# Side-chain substitutions in a minibinder against a polymer-forming cytoskeletal protein

A methionine on a β-strand offers a flexible, nonpolar side chain in a site otherwise rich in charged and polar residues. It belongs to the target, a polymer-forming cytoskeletal protein from Acetobacteraceae, paired here with a 68-residue minibinder. All structures and binding outcomes are computer predictions, not measurements.

Target sequence: MPGAPRQAGPERRTLVVGRGISVQGTVQDAERLVVEGTVESSMIQATELSVTQGGVFRGGIEVEDAEVGGTIDGTLTVNGSLTIRATGRLIGKAKCRRLKVEDGGQITGQLEMITDGAARPGLSEGAKASEKKEAAAS

Starting binder sequence: QPRLTLQLFPDGVLLVTVIRDGKTRRILLDRRSPNRKRTQRRIKKFLRENGFRIVFYEDGTLEAEPLN

The predicted pose of the binder on its target:
């Protein structure tokens, strides 16, 4: 996985599953998936997932970043940041490196923190603000 | 490999689980507690005792690292 997956393209490949729409199948080559309706898929890979309030995702998905204001039921892997909004519900299994949960958000299944590689000194050394909070934890 | 998992119940109760060398350790915390610093301190202590360092960011984001 070298650096940029595409040269600085201005527009992301976005699929929006609108409210009232139900999709069962797979998605390829989407950078961003927005679920306002219902999606059921055994495994999707994308860069970013947004499940809005009322949206439902069932099945498996792997992304870099996710924002959950609706329901995810299945397996979610977020290699970067996962935000669960106040209306969000996470059922089943999930993994993420960084987690934010607003008051009201729920994790009723299992969420596992991804910790491999988080301790790499070179990656953390450039973020002094983060290291200040990290030092307070030690 | 040590594993760190979280469950967050509807009433704000957080269950933190570490699985390490076949052993399971858990702490139950109330995120609604008005003493947030104490809650964070308890999580940090629990994780450090079980092989993890947790980082809290100003925006409410958290992440964890293994201790070597």

The methionine is target M113. In the starting design, L4, L6 and L8 of binder strand 1 form backbone hydrogen bonds with target M113, L111 and I107, while L62 of strand 5 pairs with target L99. Throughout, residues cited with numbers up to 68 are the binder's, and higher numbers are the target's. Each trial modifies the running best, initially the starting design.

## Trial 1: E65K

With E65K, predicted binding is essentially unchanged relative to the running best. Glutamate and lysine alike only graze target T115 from strand 5, which may be why reversing the charge matters so little. Elsewhere, binder E63 gains contact with target R97, and binder T5 loses contact with target L111. The substitution is not kept.

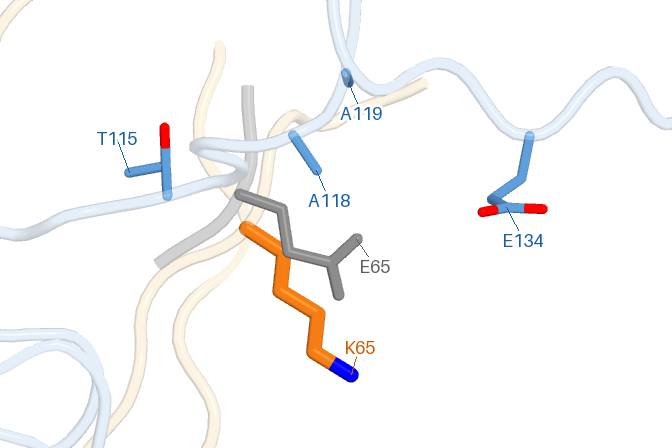
E65K with target T115, A118, A119 and E134, showing the old side chain in gray, the new one in orange and target residues in blue. Only one of the repeated predictions is pictured each time, with dashes for its possible hydrogen bonds; the discussion ignores those that don't recur across predictions.

## Trial 2: K44M and T61W

Judged against the running best, the K44M/T61W variant's predicted hold is far looser, and it cannot be placed reliably on the target. K44, in helix 1, has no steady target contact, whereas T61, in strand 5, rests against target R98. A bulky tryptophan may crowd the paired strands, but the two effects are not separated. Both substitutions are dropped.

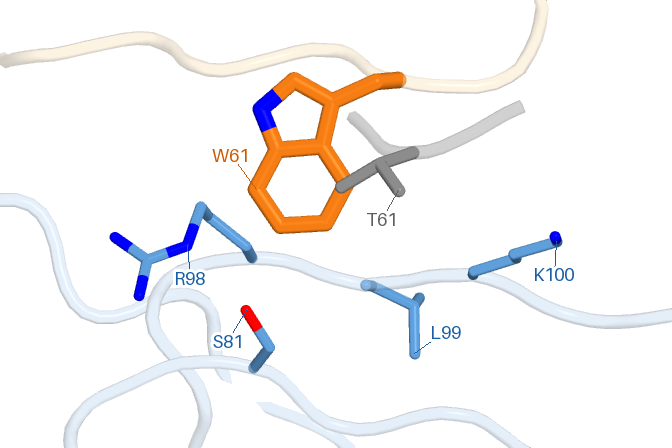
T61W laid onto the earlier design's pose, with target S81, R98, L99 and K100.

## Trial 3: D59E and T61E

The modelled grip of the D59E/T61E variant loosens sharply, leaving no dependable bound structure. In the running best, the backbone of loop residue D59 hydrogen-bonds to target K100, and T61 touches target R98. Glutamates might seem suited to these basic neighbors, so the result suggests that local shape matters more than charge alone. Neither is kept.

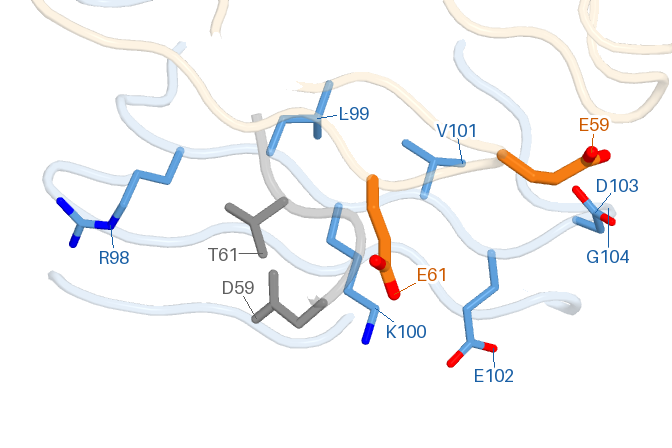
D59E and T61E laid onto the earlier design's pose, beside target R98 through G104.

## Trial 4: T5F

Introduced into the binder, T5F improves predicted affinity. Threonine at this strand 1 position contacts target L111 and E112; phenylalanine lies against Q110 and E112 in a shifted pose. Both of those target residues have methylene groups beneath their polar tips, and a broad ring may cover them better in this setting. The variant becomes the running best.

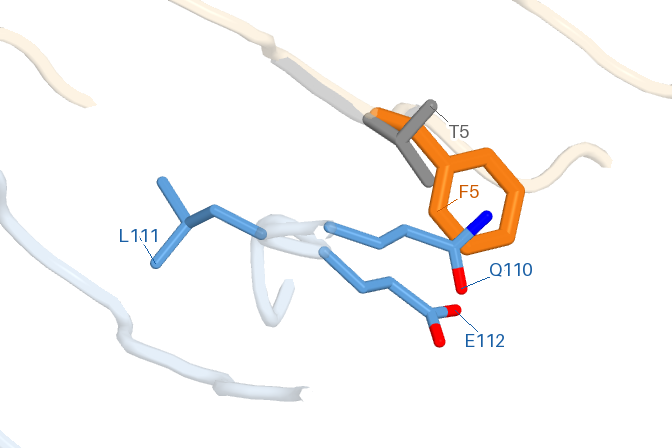
T5F with target Q110, L111 and E112.

## Trial 5: L4I

The verdict on L4I is reduced predicted binding. The pose shifts, yet isoleucine retains both the backbone hydrogen bond and the side-chain contact that leucine makes with target M113. Isoleucine branches closer to the backbone and may fit the methionine less well, a difference the contacts alone do not reveal. L4 stays.

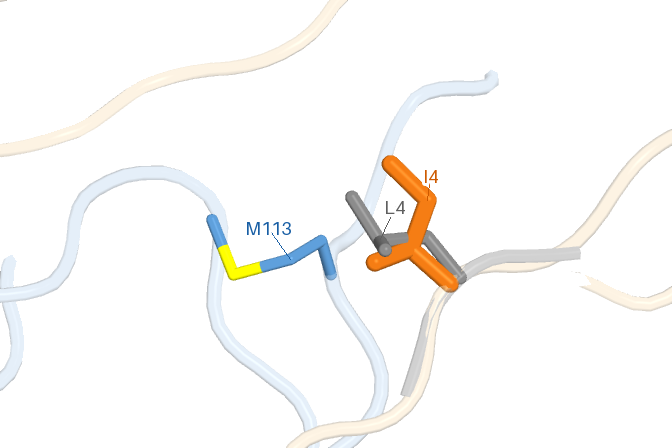
L4I beside target M113, with the old binder laid onto the new pose.

## Trial 6: G60E

With G60E, computed binding deteriorates severely relative to the running best. G60, in strand 5, lightly brushes target L99 and K100, while the glutamate variant has no trustworthy placement. Glycine fits tight spaces and adopts backbone angles that other residues resist, and either property could be needed here. G60 is retained.

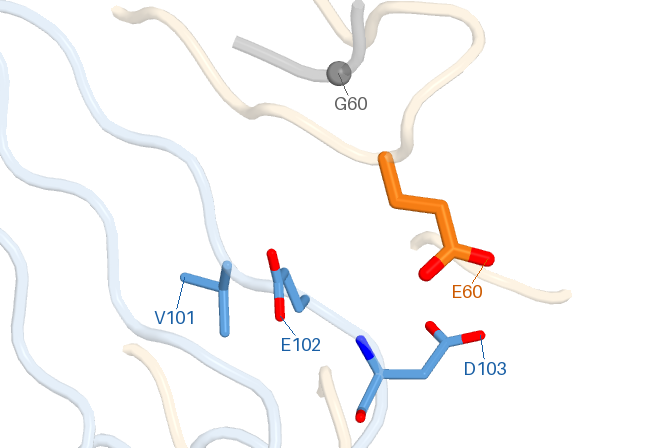
G60E laid onto the earlier design's pose, near target V101, E102 and D103.

## Trial 7: L4V

Judged against the running best, the L4V variant's predicted hold is much looser. Valine still pairs with and touches target M113, and binder E63 gains contact with target R97. Valine shares isoleucine's early branching and is also smaller, so the two trials suggest that leucine's reach and shape suit the methionine. L4 again stays.

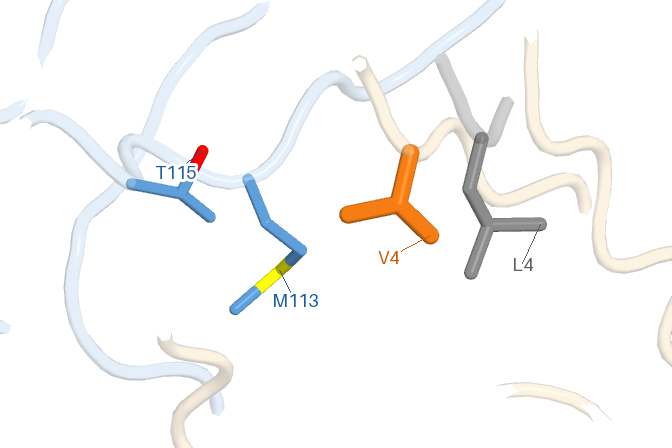
L4V with target M113 and T115.

## Trial 8: A64Q

The computed grip of the A64Q variant loosens greatly. A64, in strand 5, makes only glancing contact with target R97, M113, I114 and T115, and with glutamine no reliable complex emerges. A methyl group near so many residues may occupy a space too confined for a longer, polar side chain. The substitution is dropped.

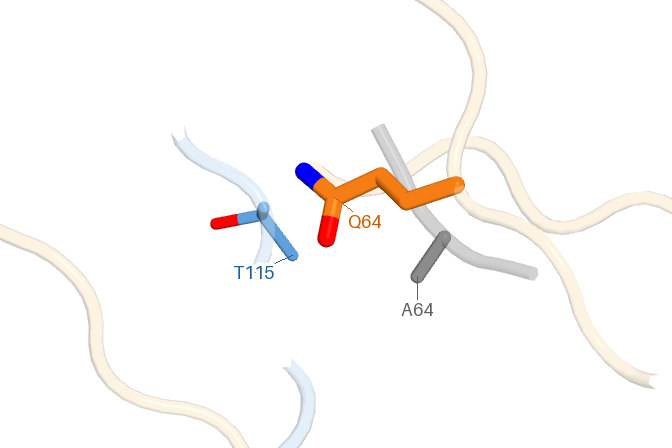
A64Q laid onto the earlier design's pose, beside target T115.

## Trial 9: D59S

Introduced into the binder, D59S severely compromises predicted affinity and leaves the bound arrangement uncertain. D59 bonds to target K100 through its backbone, which serine could also do, so that contact does not explain the loss. Aspartate's side chain may stabilize the loop before strand 5 or complement the basic target surface nearby. D59 is retained.

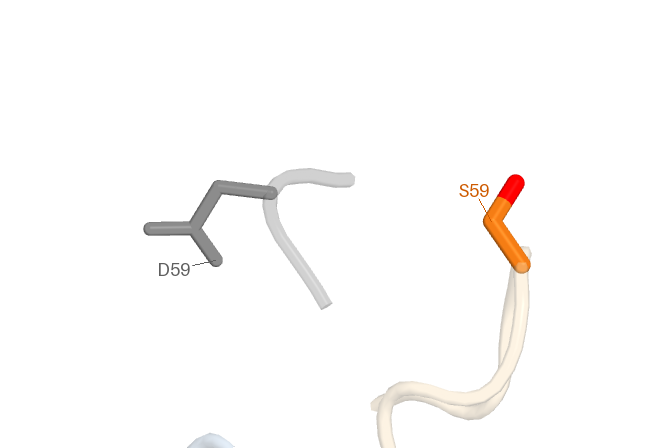
D59S laid onto the earlier design's pose, with no target residue close enough to draw.

## Trial 10: V13K and L62F

The verdict on V13K with L62F is improved predicted binding. Position 13, in strand 2, has no steady target contact in either form. F62 preserves leucine's backbone bond to target L99 and its contacts with L99 and M113, and the larger ring plausibly covers this nonpolar pair more fully, though neither substitution is tested alone.

As the pose shifts, binder P10, F56 and Y57 meet target T108, K133 and R98, respectively, while binder T61 leaves R98. Both substitutions enter the running best.

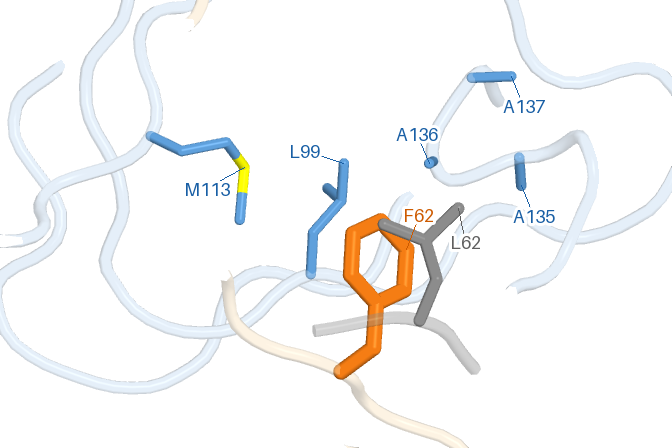
L62F with target L99, M113 and A135 through A137, the old binder laid onto the new pose.

## Trial 11: R3N, I54Q and F62R

With R3N, I54Q and F62R, expected binding deteriorates drastically, and no credible docking remains. R3N removes the strand 1 charge that forms a salt bridge with target E112. F62R puts a charge where the ring meets target L99 and M113. I54, in strand 4, has no steady target contact but could support the fold. Any of the three may contribute, and none is kept.

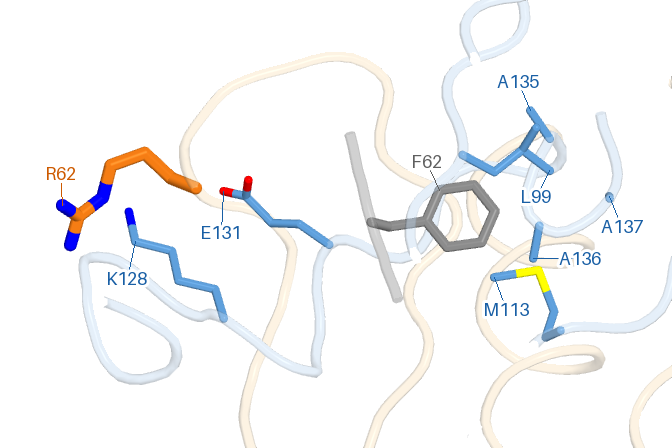
F62R laid onto the earlier design's pose, with target residues including L99, M113, K128 and E131.

## Trial 12: Q1S

Judged against the running best, the Q1S variant's predicted hold is neither noticeably firmer nor looser. Neither residue engages the target steadily from the binder's N-terminus, which fits the neutral result. Binder F56 picks up a contact with target A135 without evident benefit. Q1 stays.

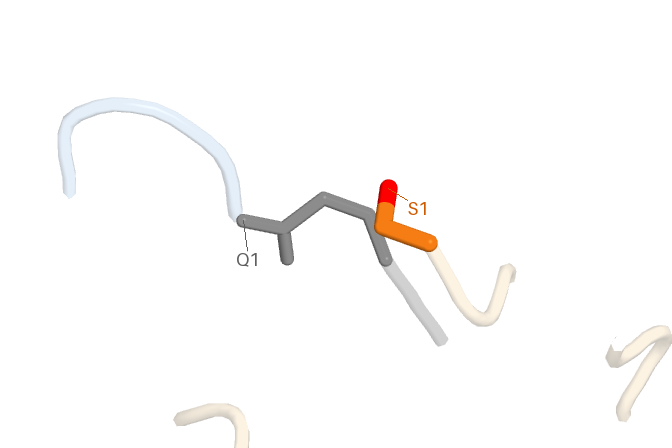
Q1S, with no target residue near enough to be shown.

## Trial 13: L8V, I43L and K45R

The modelled grip of the L8V/I43L/K45R variant tightens. In strand 1, V8 keeps the backbone bond and side-chain contact with target I107 but touches Q106 in place of V101. Valine favors β-strands, which may help here. Helix positions 43 and 45 have no steady target contact before or after.

In the shifted pose, binder R31 hydrogen-bonds to the backbone of target V101, and binder R32 forms a salt bridge with target D103. The contacts of binder P10 with T108 and F56 with K133 are lost. The gain belongs to the set, and all three are carried forward.

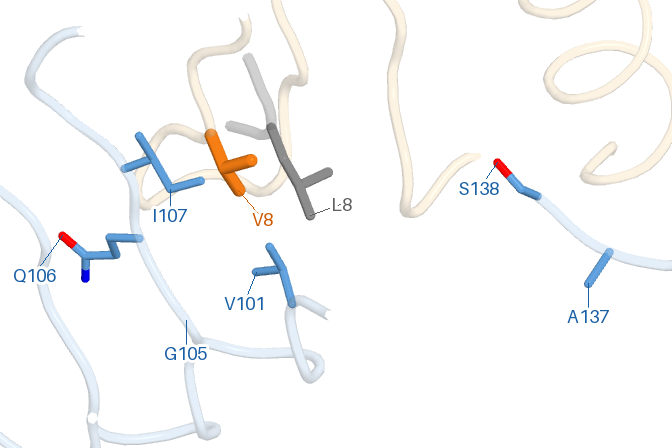
L8V with target residues including V101, G105, Q106 and I107.

## Trial 14: Q40E

Introduced into the binder, Q40E leaves predicted affinity about the same. Glutamine at this helix position skims target S138; after a shift in pose, glutamate skims target K133. The opposite charges probably meet too fleetingly to matter. The substitution is not kept.

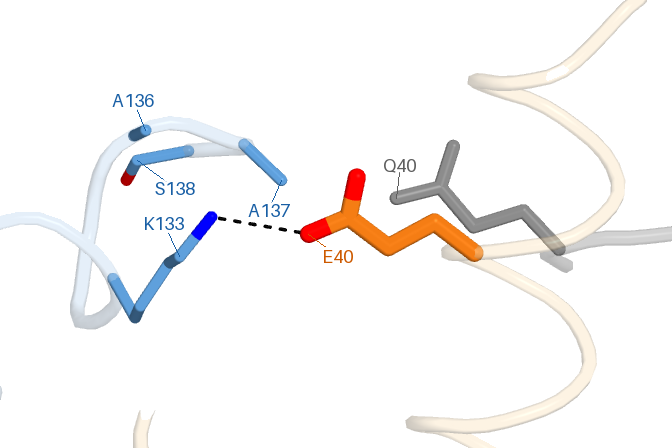
Q40E with target K133, A136, A137 and S138.

## Trial 15: L6F, R26T and L43I

The verdict on L6F, R26T and L43I is roughly unchanged predicted binding. Like leucine, F6 pairs with the backbone of target L111 and leans against M113. Position 26, in strand 3, and helix position 43 remain without steady target contacts.

The pose shifts, binder P10 regains target T108, and binder R31 and R36 replace R32 as salt-bridge partners of target D103. This exchange may be close to even, although opposing effects could also cancel. The running best stands.

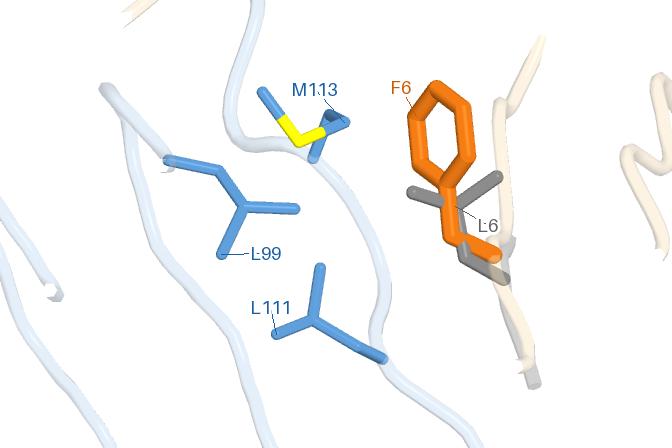
L6F with target L99, L111 and M113.

## Trial 16: F62D

With F62D, predicted binding deteriorates steeply relative to the running best, and the binder finds no well-defined position. A short, charged side chain replaces the ring against target L99 and M113, where shedding its water would probably be costly. This single substitution supports a need for nonpolar character at position 62, consistent with the variant containing F62R. F62 stays.

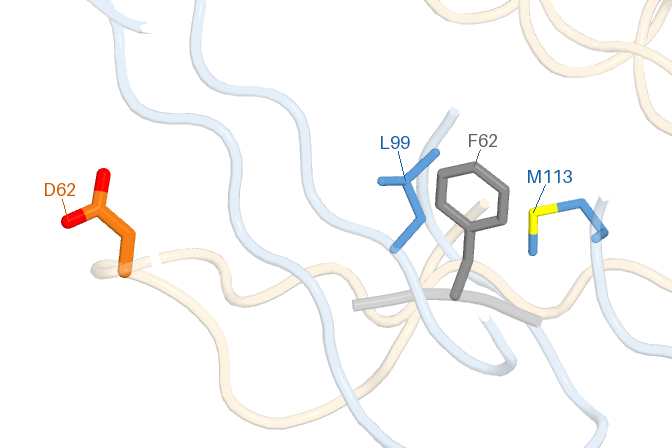
F62D laid onto the earlier design's pose, beside target L99 and M113.

## Trial 17: F46L

Judged against the running best, the F46L variant's computed hold is firmer. Helix position 46 has no steady target contact with either side chain, so the effect is presumably indirect, perhaps through repacking within the binder.

The pose shifts: binder F52 reaches target M113, and F62 gains both a backbone hydrogen bond and a side-chain contact with target V101. Binder R31 gives up its bond to V101, while target R98 loses its contact with binder Y57 and a salt bridge with D59. F46L joins the running best.

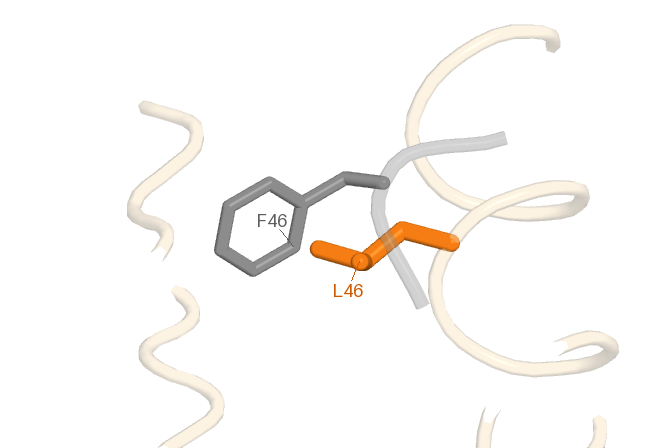
F46L, with no target residue within drawing distance.

## Trial 18: F5T

The predicted grip of the F5T variant neither tightens nor loosens appreciably. The restored threonine touches target Q110 and E112, as the ring does, and L111 as well. Binder Q1 gains a hydrogen bond to target T115, and L6 reaches target L99. Phenylalanine's advantage in trial 4 therefore seems to depend on the surrounding sequence and pose. The running best keeps F5.

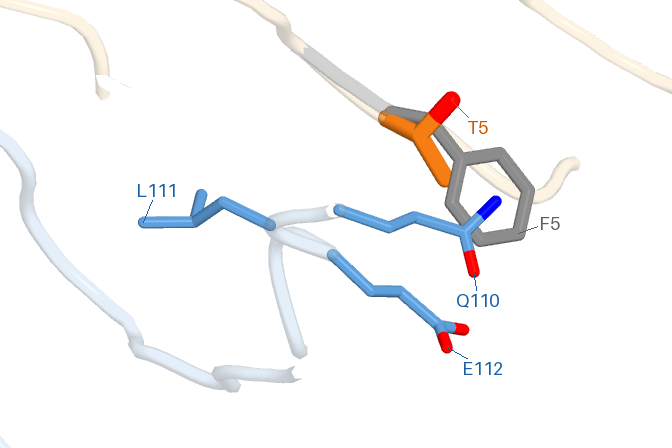
F5T with target Q110, L111 and E112, the old binder laid onto the new pose.

## Trial 19: L6F

Introduced on its own, L6F largely conserves predicted affinity. The ring keeps the backbone bond to target L111 and the contact with M113, and it also lies against L99 and L111. The broader contact brings no clear gain, in line with trial 15, suggesting that leucine already supplies enough nonpolar surface. L6 stays.

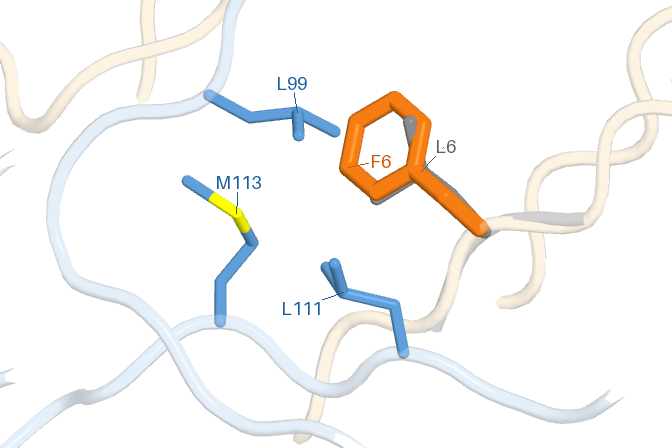
L6F beside target L99, L111 and M113.

## The design with T5F, L8V, V13K, I43L, K45R, F46L and L62F

The best design overall is the trial 17 variant, whose predicted binding is far better than that of the start.

Final binder sequence: QPRLFLQVFPDGKLLVTVIRDGKTRRILLDRRSPNRKRTQRRLKRLLRENGFRIVFYEDGTFEAEPLN

Its interface is modelled with confidence. Strand 1 retains its original backbone pairing, but strand 5 sits two residues along from where it starts: binder F62 pairs with target V101, and A64 with target L99. Binder T61 contacts target K100 and E102, E63 meets K100, E65 meets R98, and P66 and N68 engage R97.

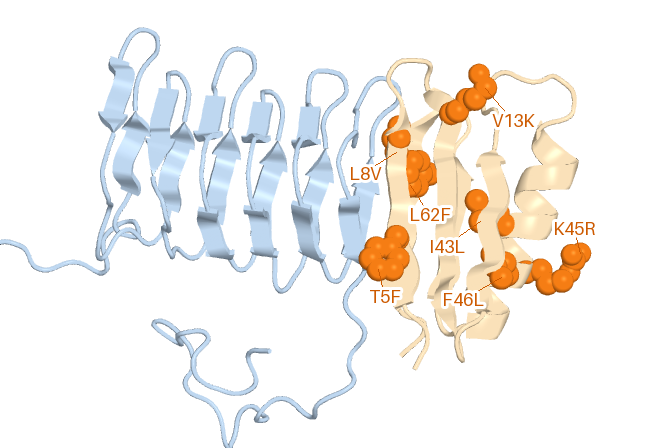
The whole final complex, with the target in pale blue, the binder in pale orange and side chains that differ from the start as orange spheres.

## What this target wants from a binder

The predictions favor a binder that pairs its strands with two target segments, I107 to M113 and L99 to V101. On strand 1, position 4 favors leucine against target M113, with isoleucine worse and valine much worse. Position 6 accepts leucine or phenylalanine, and position 5 accepts threonine or phenylalanine in the final setting. Valine serves at position 8 beside target I107, and R3 supplies a salt bridge to target E112, though neither is tested alone.

On strand 5, the predictions favor a large nonpolar residue at 62, together with glycine at 60, alanine at 64 and aspartate at 59 in the preceding loop. These preferences come from trials before the strand's change in pairing, so they are less certain in the final pose. Away from the interface, leucine is favored over phenylalanine at helix position 46.

The predictions argue against charge at position 62, long polar side chains at 60 or 64, and β-branching at 4. Tryptophan or glutamate at 61 also warrants caution, although each appears only alongside another substitution.